# Fitting a minibinder to a pterin dehydratase

The surface this binder covers runs along a helix, through a loop bearing proline, tyrosine and tryptophan, and onto neighboring strands. It belongs to a putative pterin-4-alpha-carbinolamine dehydratase from Actinomycetes.

Target sequence: MAELLSETEISEALNKLPYWQRAGDALERTAELADFPQAIAVVNRVAEIAEGVNHHPDMDIRWRTVTFRCSTHSAGGITAKDVSLAEQIDSTIDAL

Starting minibinder, 94 residues: GIMRVNIEKKDYKYNFEQDSEKEGLANASLKKKNEYGPFIQIAYRVDVIGEKDGDEITYTVKFIDKKGLIAEYEDVDEDEAKELIEDWILEVIQ

Backbone model:
């Protein structure tokens, strides 16, 4: 069972996630990629990761800008799974 | 009430709000406009945690850049928190 992070735990996790912010019940990052194909490549790689760990972000694609939103709906907020997914999204973007 | 810090200068925009009557985390990232694009957040974020101490709320203000947490100010009041945020954001925009 995934447990909600406290406000303090979220703040501590965010110390190491400089491109993310708390947005309501989620962690959110908006990334601008070099072009549209690169944005789609990031989305496709993230989809593979999400399927592998069975935990999926919301992804909003606006041209070369992608907004990722990580939340655990069954828990009603942010869990360690969301932090882990955010880290993997960062690694995907950094590998470009 | 609402603690607000709003700064727009050059190609930068920063908008922070926090309910000053509730505990909890509020945050806002600095945004920058490209030549032809919208404002996009960049890795300069302020996290503010409000905690009740009796009848008052005190704040912890954290400054985060692309390397992570770079500064933390504990037990500040609302006016001090706003000043810390404004000073740092203006220094970054510079």
């Amino acid at each position: 069972m995934a447990e909600l992070l406290s406000e303090t735990e979220i703040s501590e996790a965010l110390n190491k996630l400089p491109y993310w912010q708390r947005a309501g019940d989620a962690l959110e990052r908006t990334a601008e990629l070099a072009d549209f194909p690169q944005a789609i490549a990031v989305v496709n790689r993230v989809a593979e990761i999400a399927e592998g760990v069975n935990h999926h972000p919301d992804m909003d694609i606006r041209w070369r800008t992608v907004t990722f939103r990580c939340s655990t709906h069954s828990a009603g907020g942010i869990t360690a799974k969301d932090v882990s997914l955010a880290e993997q999204i960062d690694s995907t973007i950094d590998a470009l | 009430g609402i603690m607000r810090v709003n700064i727009e200068k050059k190609d930068y925009k920063y908008n922070f709000e926090q309910d000053s009557e509730k505990e909890g985390l509020a945050n806002a990232s600095l945004k920058k406009k490209n030549e032809y694009g919208p404002f996009i957040q960049i890795a300069y974020r302020v996290d503010v945690i409000g905690e009740k101490d009796g009848d008052e709320i005190t704040y912890t203000v954290k400054f985060i850049d692309k390397k992570g947490l770079i500064a933390e100010y504990e037990d500040v009041d609302e006016d001090e928190a706003k000043e810390l945020i404004e000073d740092w954001i203006l220094e970054v925009i510079q």

At the outset, the binder's Leu25, Ile49, Lys62 and Leu69 meet the target helix. Its Gln41, Ala43, Arg45 and Ile64 engage the loop, while its Asn27 and Asn34 reach the strands.

Every structure and change in binding here is computed, with nothing measured. Each design makes replacements in the incumbent, the best binder so far.

## 1. L25H/A43Y

Is L25H/A43Y tolerated without loss of predicted affinity? No, a great deal is lost. In the incumbent, Leu25 rests against target Ile10 and Arg22, and Ala43 against target Tyr19. The variant cannot be placed reliably. Added polarity at 25 or bulk at 43 could be responsible.

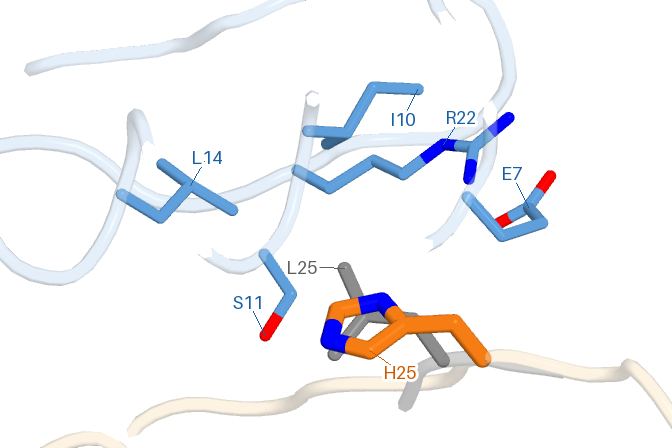
L25H near target Glu7, Ile10 and Arg22, with the old side chain gray, the new one orange and target residues blue. Dashes in these pictures mark polar contacts in a single prediction; only those that persist from model to model count as bonds in the text.

## 2. A28Y/E35D

Would A28Y/E35D make predicted binding worse or better? Worse. Binder residue 28 only grazes target Gln21 as either alanine or tyrosine, and neither acid at 35 finds a steady partner. The harm may be indirect, since binder Leu25 loses its contact with target Arg22.

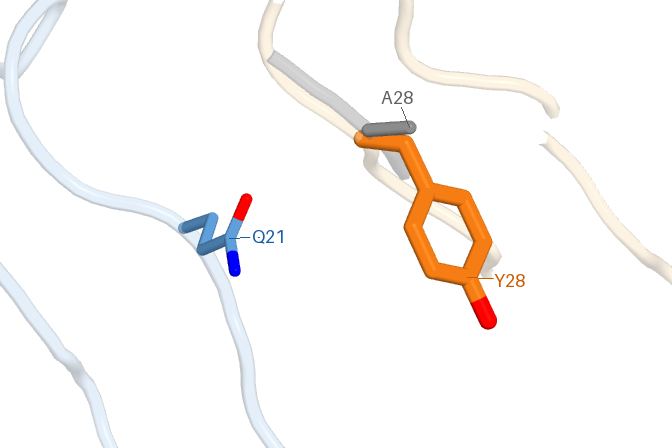
A28Y beside target Gln21.

## 3. A43L/D65S

Would A43L/D65S be expected to bind less well than the incumbent? Yes, far less well. Binder Ala43 and Asp65 start in loops facing target Tyr19 and Pro18, respectively; afterward, no dependable complex emerges. A larger residue at 43 again suggests crowding, though neither design isolates it.

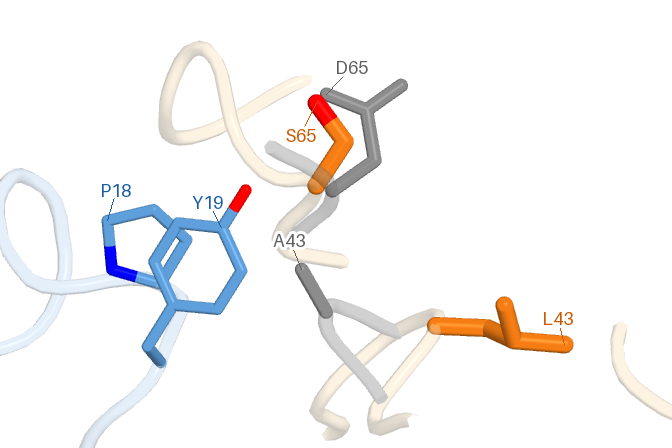
A43L/D65S overlaid on the incumbent's pose, by target Pro18 and Tyr19.

## 4. Y14F

How does predicted affinity change with Y14F? It holds about steady, and the incumbent stays. The replacement removes a hydroxyl from a binder strand position where neither ring makes lasting contact with the target.

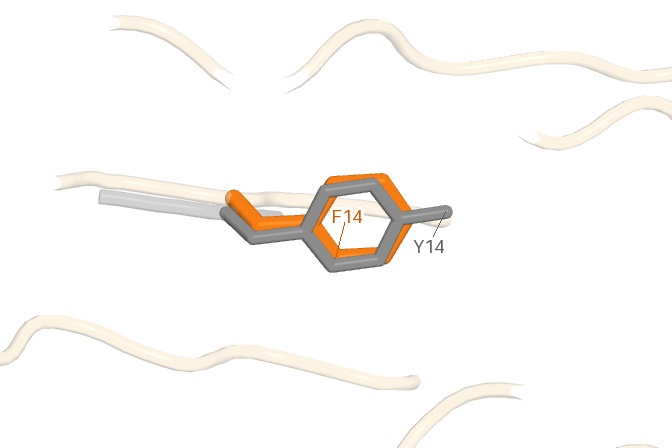
Y14F, with no target residue near enough to draw.

## 5. Q41F/A43G

Is Q41F/A43G predicted to bind more tightly than the incumbent? No, less tightly. Binder Phe41 gains contacts around target Gln21 and Thr30, but gives up glutamine's hydrogen bond to the backbone of target Tyr19. Without alanine's methyl, binder Gly43 scarcely reaches that tyrosine. The new contacts apparently cannot make up for a looser hold on the loop.

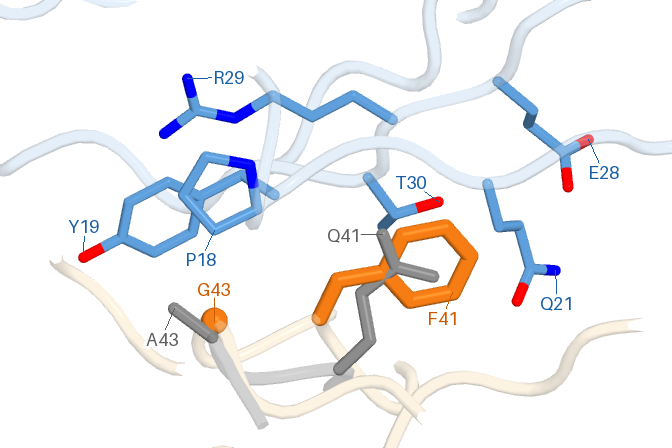
Q41F/A43G among target Pro18, Tyr19, Gln21 and Thr30.

## 6. N27D/K62S

Can the binder take N27D/K62S without losing predicted affinity? No, the loss is large. Binder Asn27 had hydrogen-bonded to the backbone of target Arg22, and binder Lys62 to target Ser11 and Asn15; the variant finds no trustworthy placement. Aspartate lacks asparagine's donor group and serine lacks lysine's reach, so either could contribute.

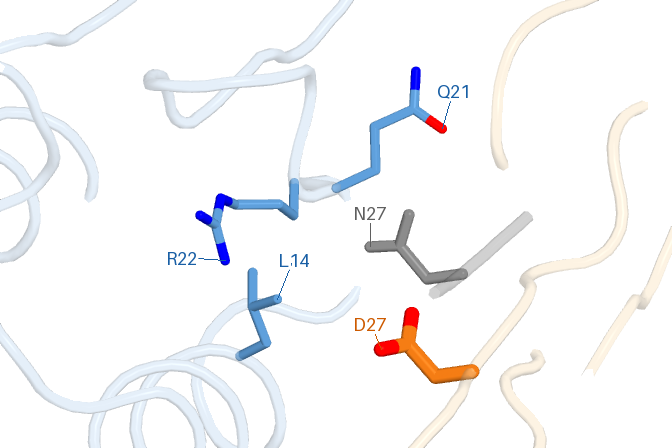
N27D near target Leu14, Gln21 and Arg22.

## 7. A43P

Hypothetically, would A43P weaken or strengthen binding? It is predicted to strengthen it, and this design becomes the incumbent. In its binder loop, proline keeps alanine's contact with target Tyr19 and adds target Pro18. Its compact ring plausibly fills space and steadies the loop, whereas glycine may offer too little and leucine or tyrosine too much.

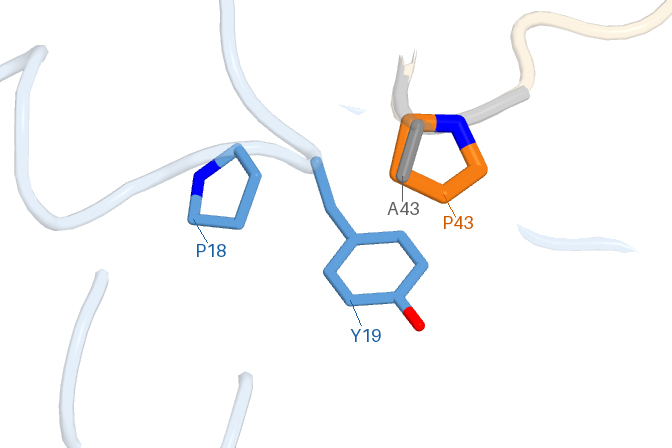
A43P beside target Pro18 and Tyr19.

## 8. I40M/E86K

Would I40M/E86K bind less well than the incumbent? No, it is predicted to bind better, and both replacements are kept. Binder Met40, like isoleucine before it, only brushes target Thr30, Glu32 and Thr65. Position 86, in the binder's helix, has no steady partner either way. The contacts leave this gain unexplained.

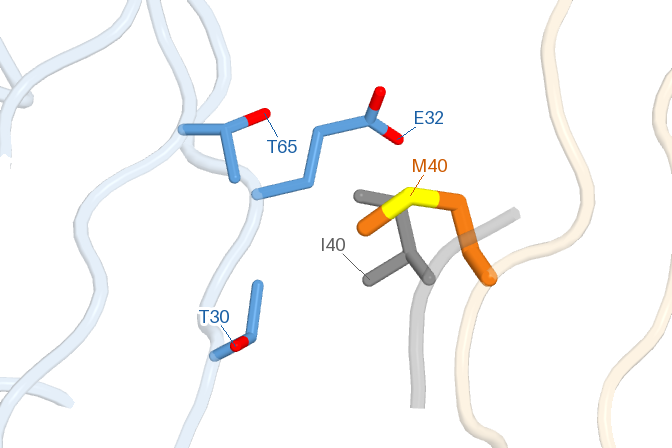
I40M near target Thr30, Glu32 and Thr65.

## 9. N27Q

What happens to predicted affinity with N27Q? It falls. Binder Gln27 keeps the hydrogen bond to the backbone of target Arg22 but no longer nestles against that residue. On the same binder strand, Leu25 loses target Glu7, Ile10 and Ser11. The longer amide may push the strand out of position.

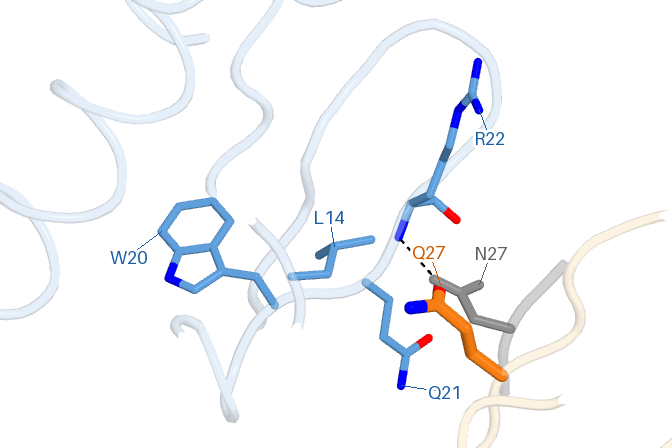
N27Q beside target Trp20, Gln21 and Arg22.

## 10. A28S/D47M

Does A28S/D47M bind more tightly than the incumbent in the prediction? No, far less tightly. Binder Ala28 only skims target Gln21, as binder Asp47 does target Ser11 and Leu14. Such light contacts do not explain why the variant has no reliable bound arrangement.

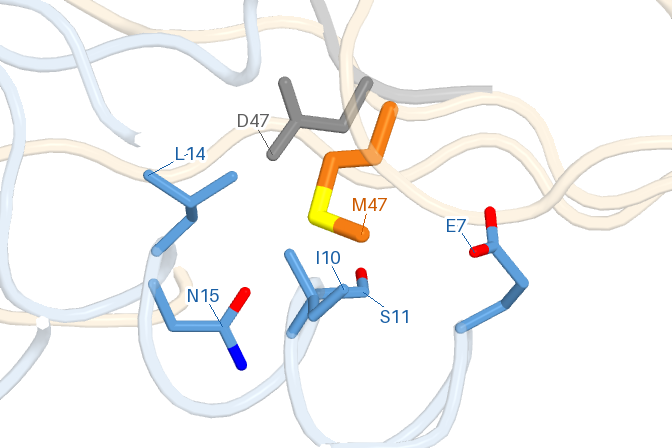
D47M overlaid on the incumbent's pose, near target Ser11 and Leu14.

## 11. L69Q

Is L69Q tolerated with predicted affinity intact? No, it drops sharply. Binder Leu69 lies against target Asn15, and their backbones share a hydrogen bond. With glutamine, the whole placement becomes uncertain. Leucine's nonpolar side chain may hold its loop where that bond can form.

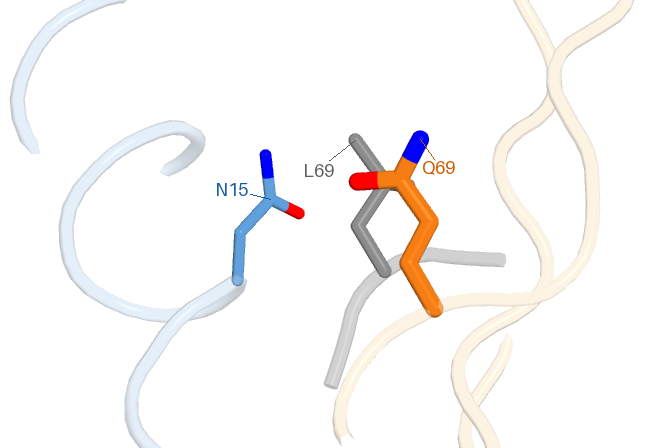
L69Q beside target Asn15.

## 12. I64F

Would I64F make modelled binding better or worse? Much worse. Binder Ile64 sits against target Pro18, whereas phenylalanine moves onto target Asn15, and binder Leu69 loses both its packing and its backbone bond there. The larger ring seems to displace its neighbor.

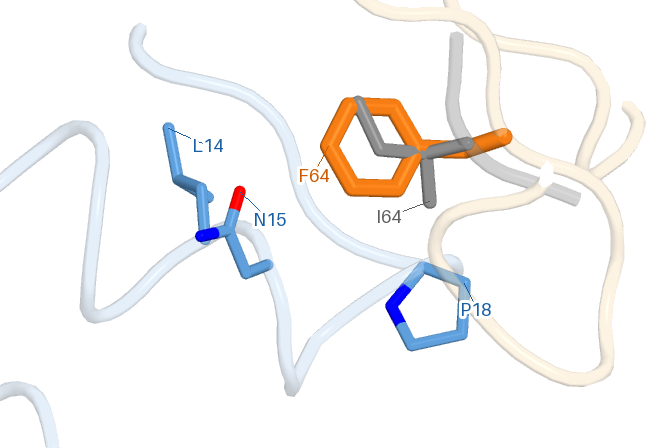
I64F near target Leu14, Asn15 and Pro18.

## 13. P38E/K66I

Should we expect P38E/K66I to bind less well than the incumbent? No, predicted binding improves, and both replacements carry forward. Binder Ile66 settles against target Tyr19, which lysine hardly reached, plausibly a good nonpolar match. Binder Glu38 brings a like charge near target Glu32, where proline had no steady contact. Yet nearby, binder Glu35 gains a salt bridge to target Arg64, and binder Tyr36 and Met40 meet target Trp63 and Glu32, respectively. Neither replacement can claim the gain alone.

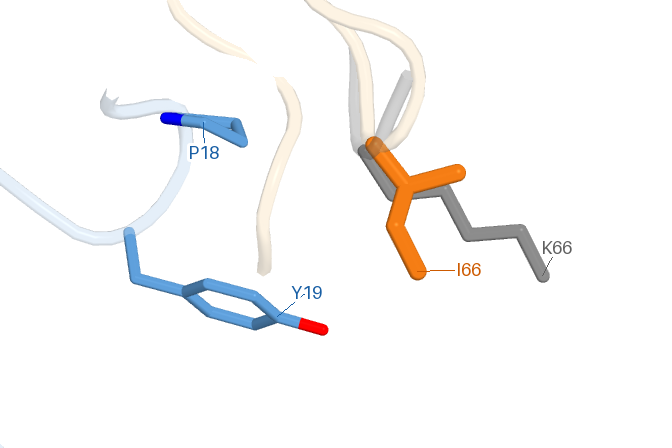
K66I beside target Pro18 and Tyr19.

## 14. K62Q

How does predicted affinity respond to K62Q? It falls. Binder Gln62 still hydrogen-bonds to target Ser11 and Asn15, although binder Leu25 slips off that serine. Lysine's length or positive charge may better suit this glutamate-bearing helix.

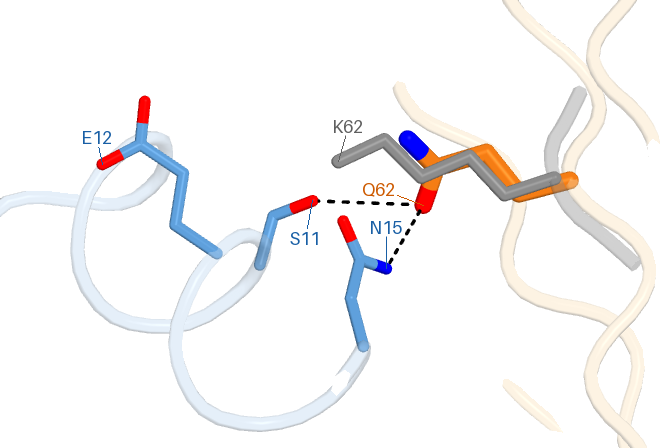
K62Q near target Ser11, Glu12 and Asn15.

## 15. G24S/A28S

Is G24S/A28S expected to bind more tightly than the incumbent? No, much less tightly. Binder positions 24 and 28 lose their faint contacts with target Glu7 and Gln21. Between them, Asn27 loses its bond to the backbone of target Arg22, suggesting that one or both serines disturb the binder strand.

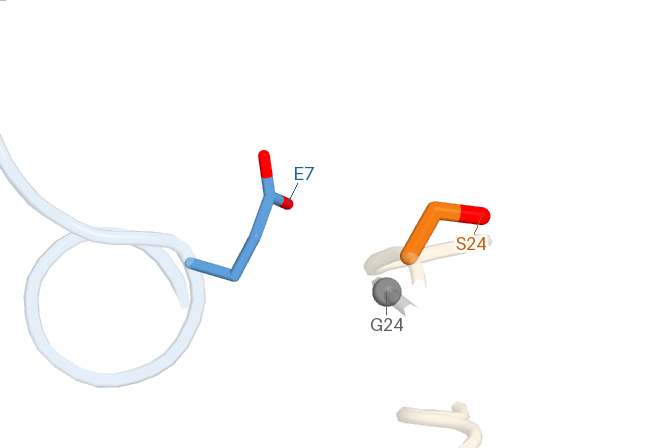
G24S near target Glu7.

## 16. Y36K/I66W

Is Y36K/I66W tolerated at no cost in predicted affinity? No, affinity is lost. Binder Lys36 still leans on target Trp63, as tyrosine did, but binder Trp66 loses isoleucine's close fit with target Tyr19. Tryptophan may be too bulky here, though the lysine could also contribute.

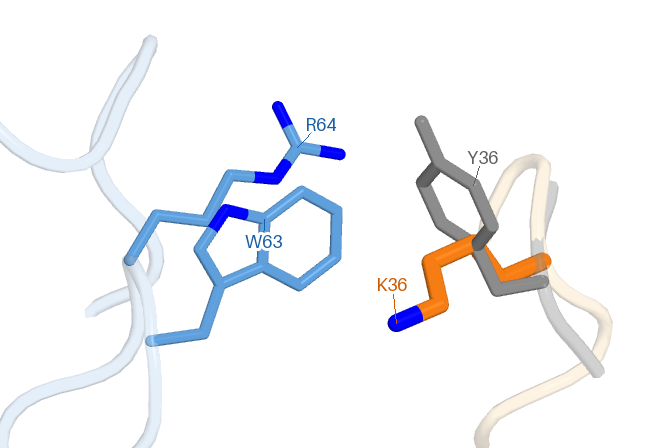
Y36K beside target Trp63 and Arg64.

## 17. Q41H

Would Q41H leave predicted binding worse or better? Neither, to any clear degree, so the incumbent stays. Binder His41 gives up glutamine's bond to the backbone of target Tyr19 and merely grazes target Gln21. That bond appears dispensable here.

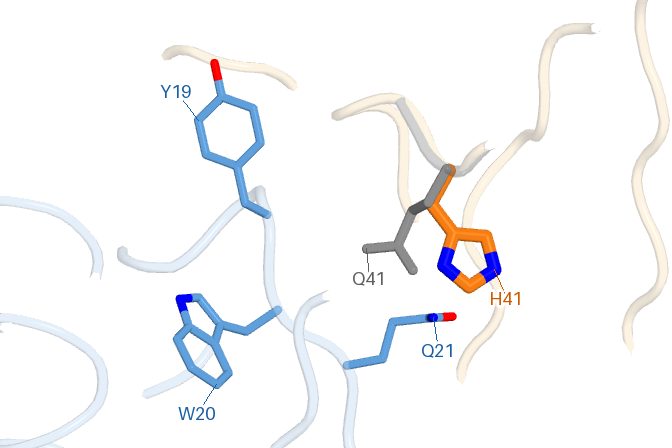
Q41H near target Tyr19, Trp20 and Gln21.

## 18. Y36K/I66K

Would Y36K/I66K be predicted to bind less well than the incumbent? Yes, far less well. Binder Lys36 retains contact with target Trp63, while binder Lys66 loses the snug contact with target Tyr19. This differs from design 16 only at 66, suggesting that a charged chain suits that spot even less than a bulky ring.

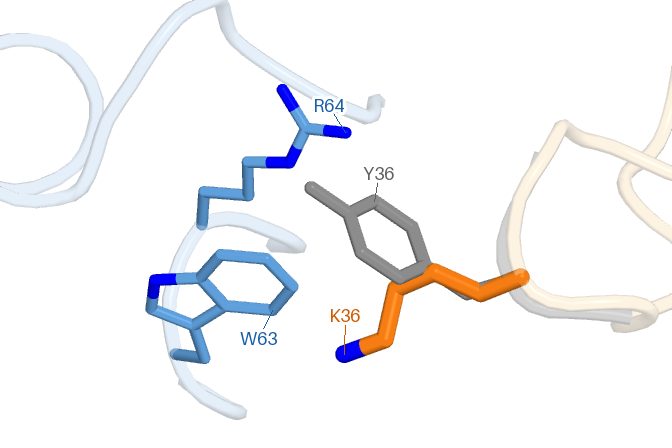
Y36K with target Trp63 and Arg64.

## What this target wants

The best design is number 13, which carries P38E/I40M/A43P/K66I/E86K. It is predicted to bind far better than the start, with a confidently modelled interface.

Final sequence: GIMRVNIEKKDYKYNFEQDSEKEGLANASLKKKNEYGEFMQIPYRVDVIGEKDGDEITYTVKFIDIKGLIAEYEDVDEDEAKELIKDWILEVIQ

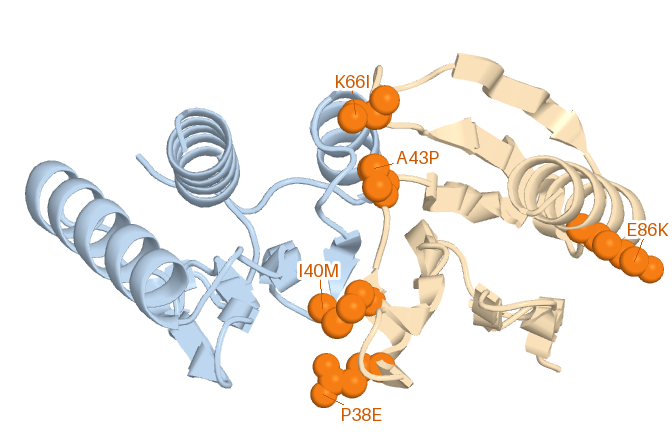
The final complex, with the target pale blue, the binder pale orange and side chains that differ from the start as orange spheres.

The predictions favor compact nonpolar side chains around target Pro18 and Tyr19: binder Pro43, Ile64 and Ile66. Along the target helix, they favor lysine at binder position 62 and leucine at 69, and beside target Arg22, the short amide of binder Asn27. Binder Leu25 supplies further packing and binder Arg45 bonds to the target backbone, though neither is tested alone. The same caution applies to binder Glu35 and Tyr36, which meet target Arg64 and Trp63.

The predictions discourage phenylalanine at binder position 64 and glutamine at 27, 62 or 69. Paired replacements also argue, less directly, against glycine or bulky residues at 43, lysine or tryptophan at 66, and replacing alanine at 28.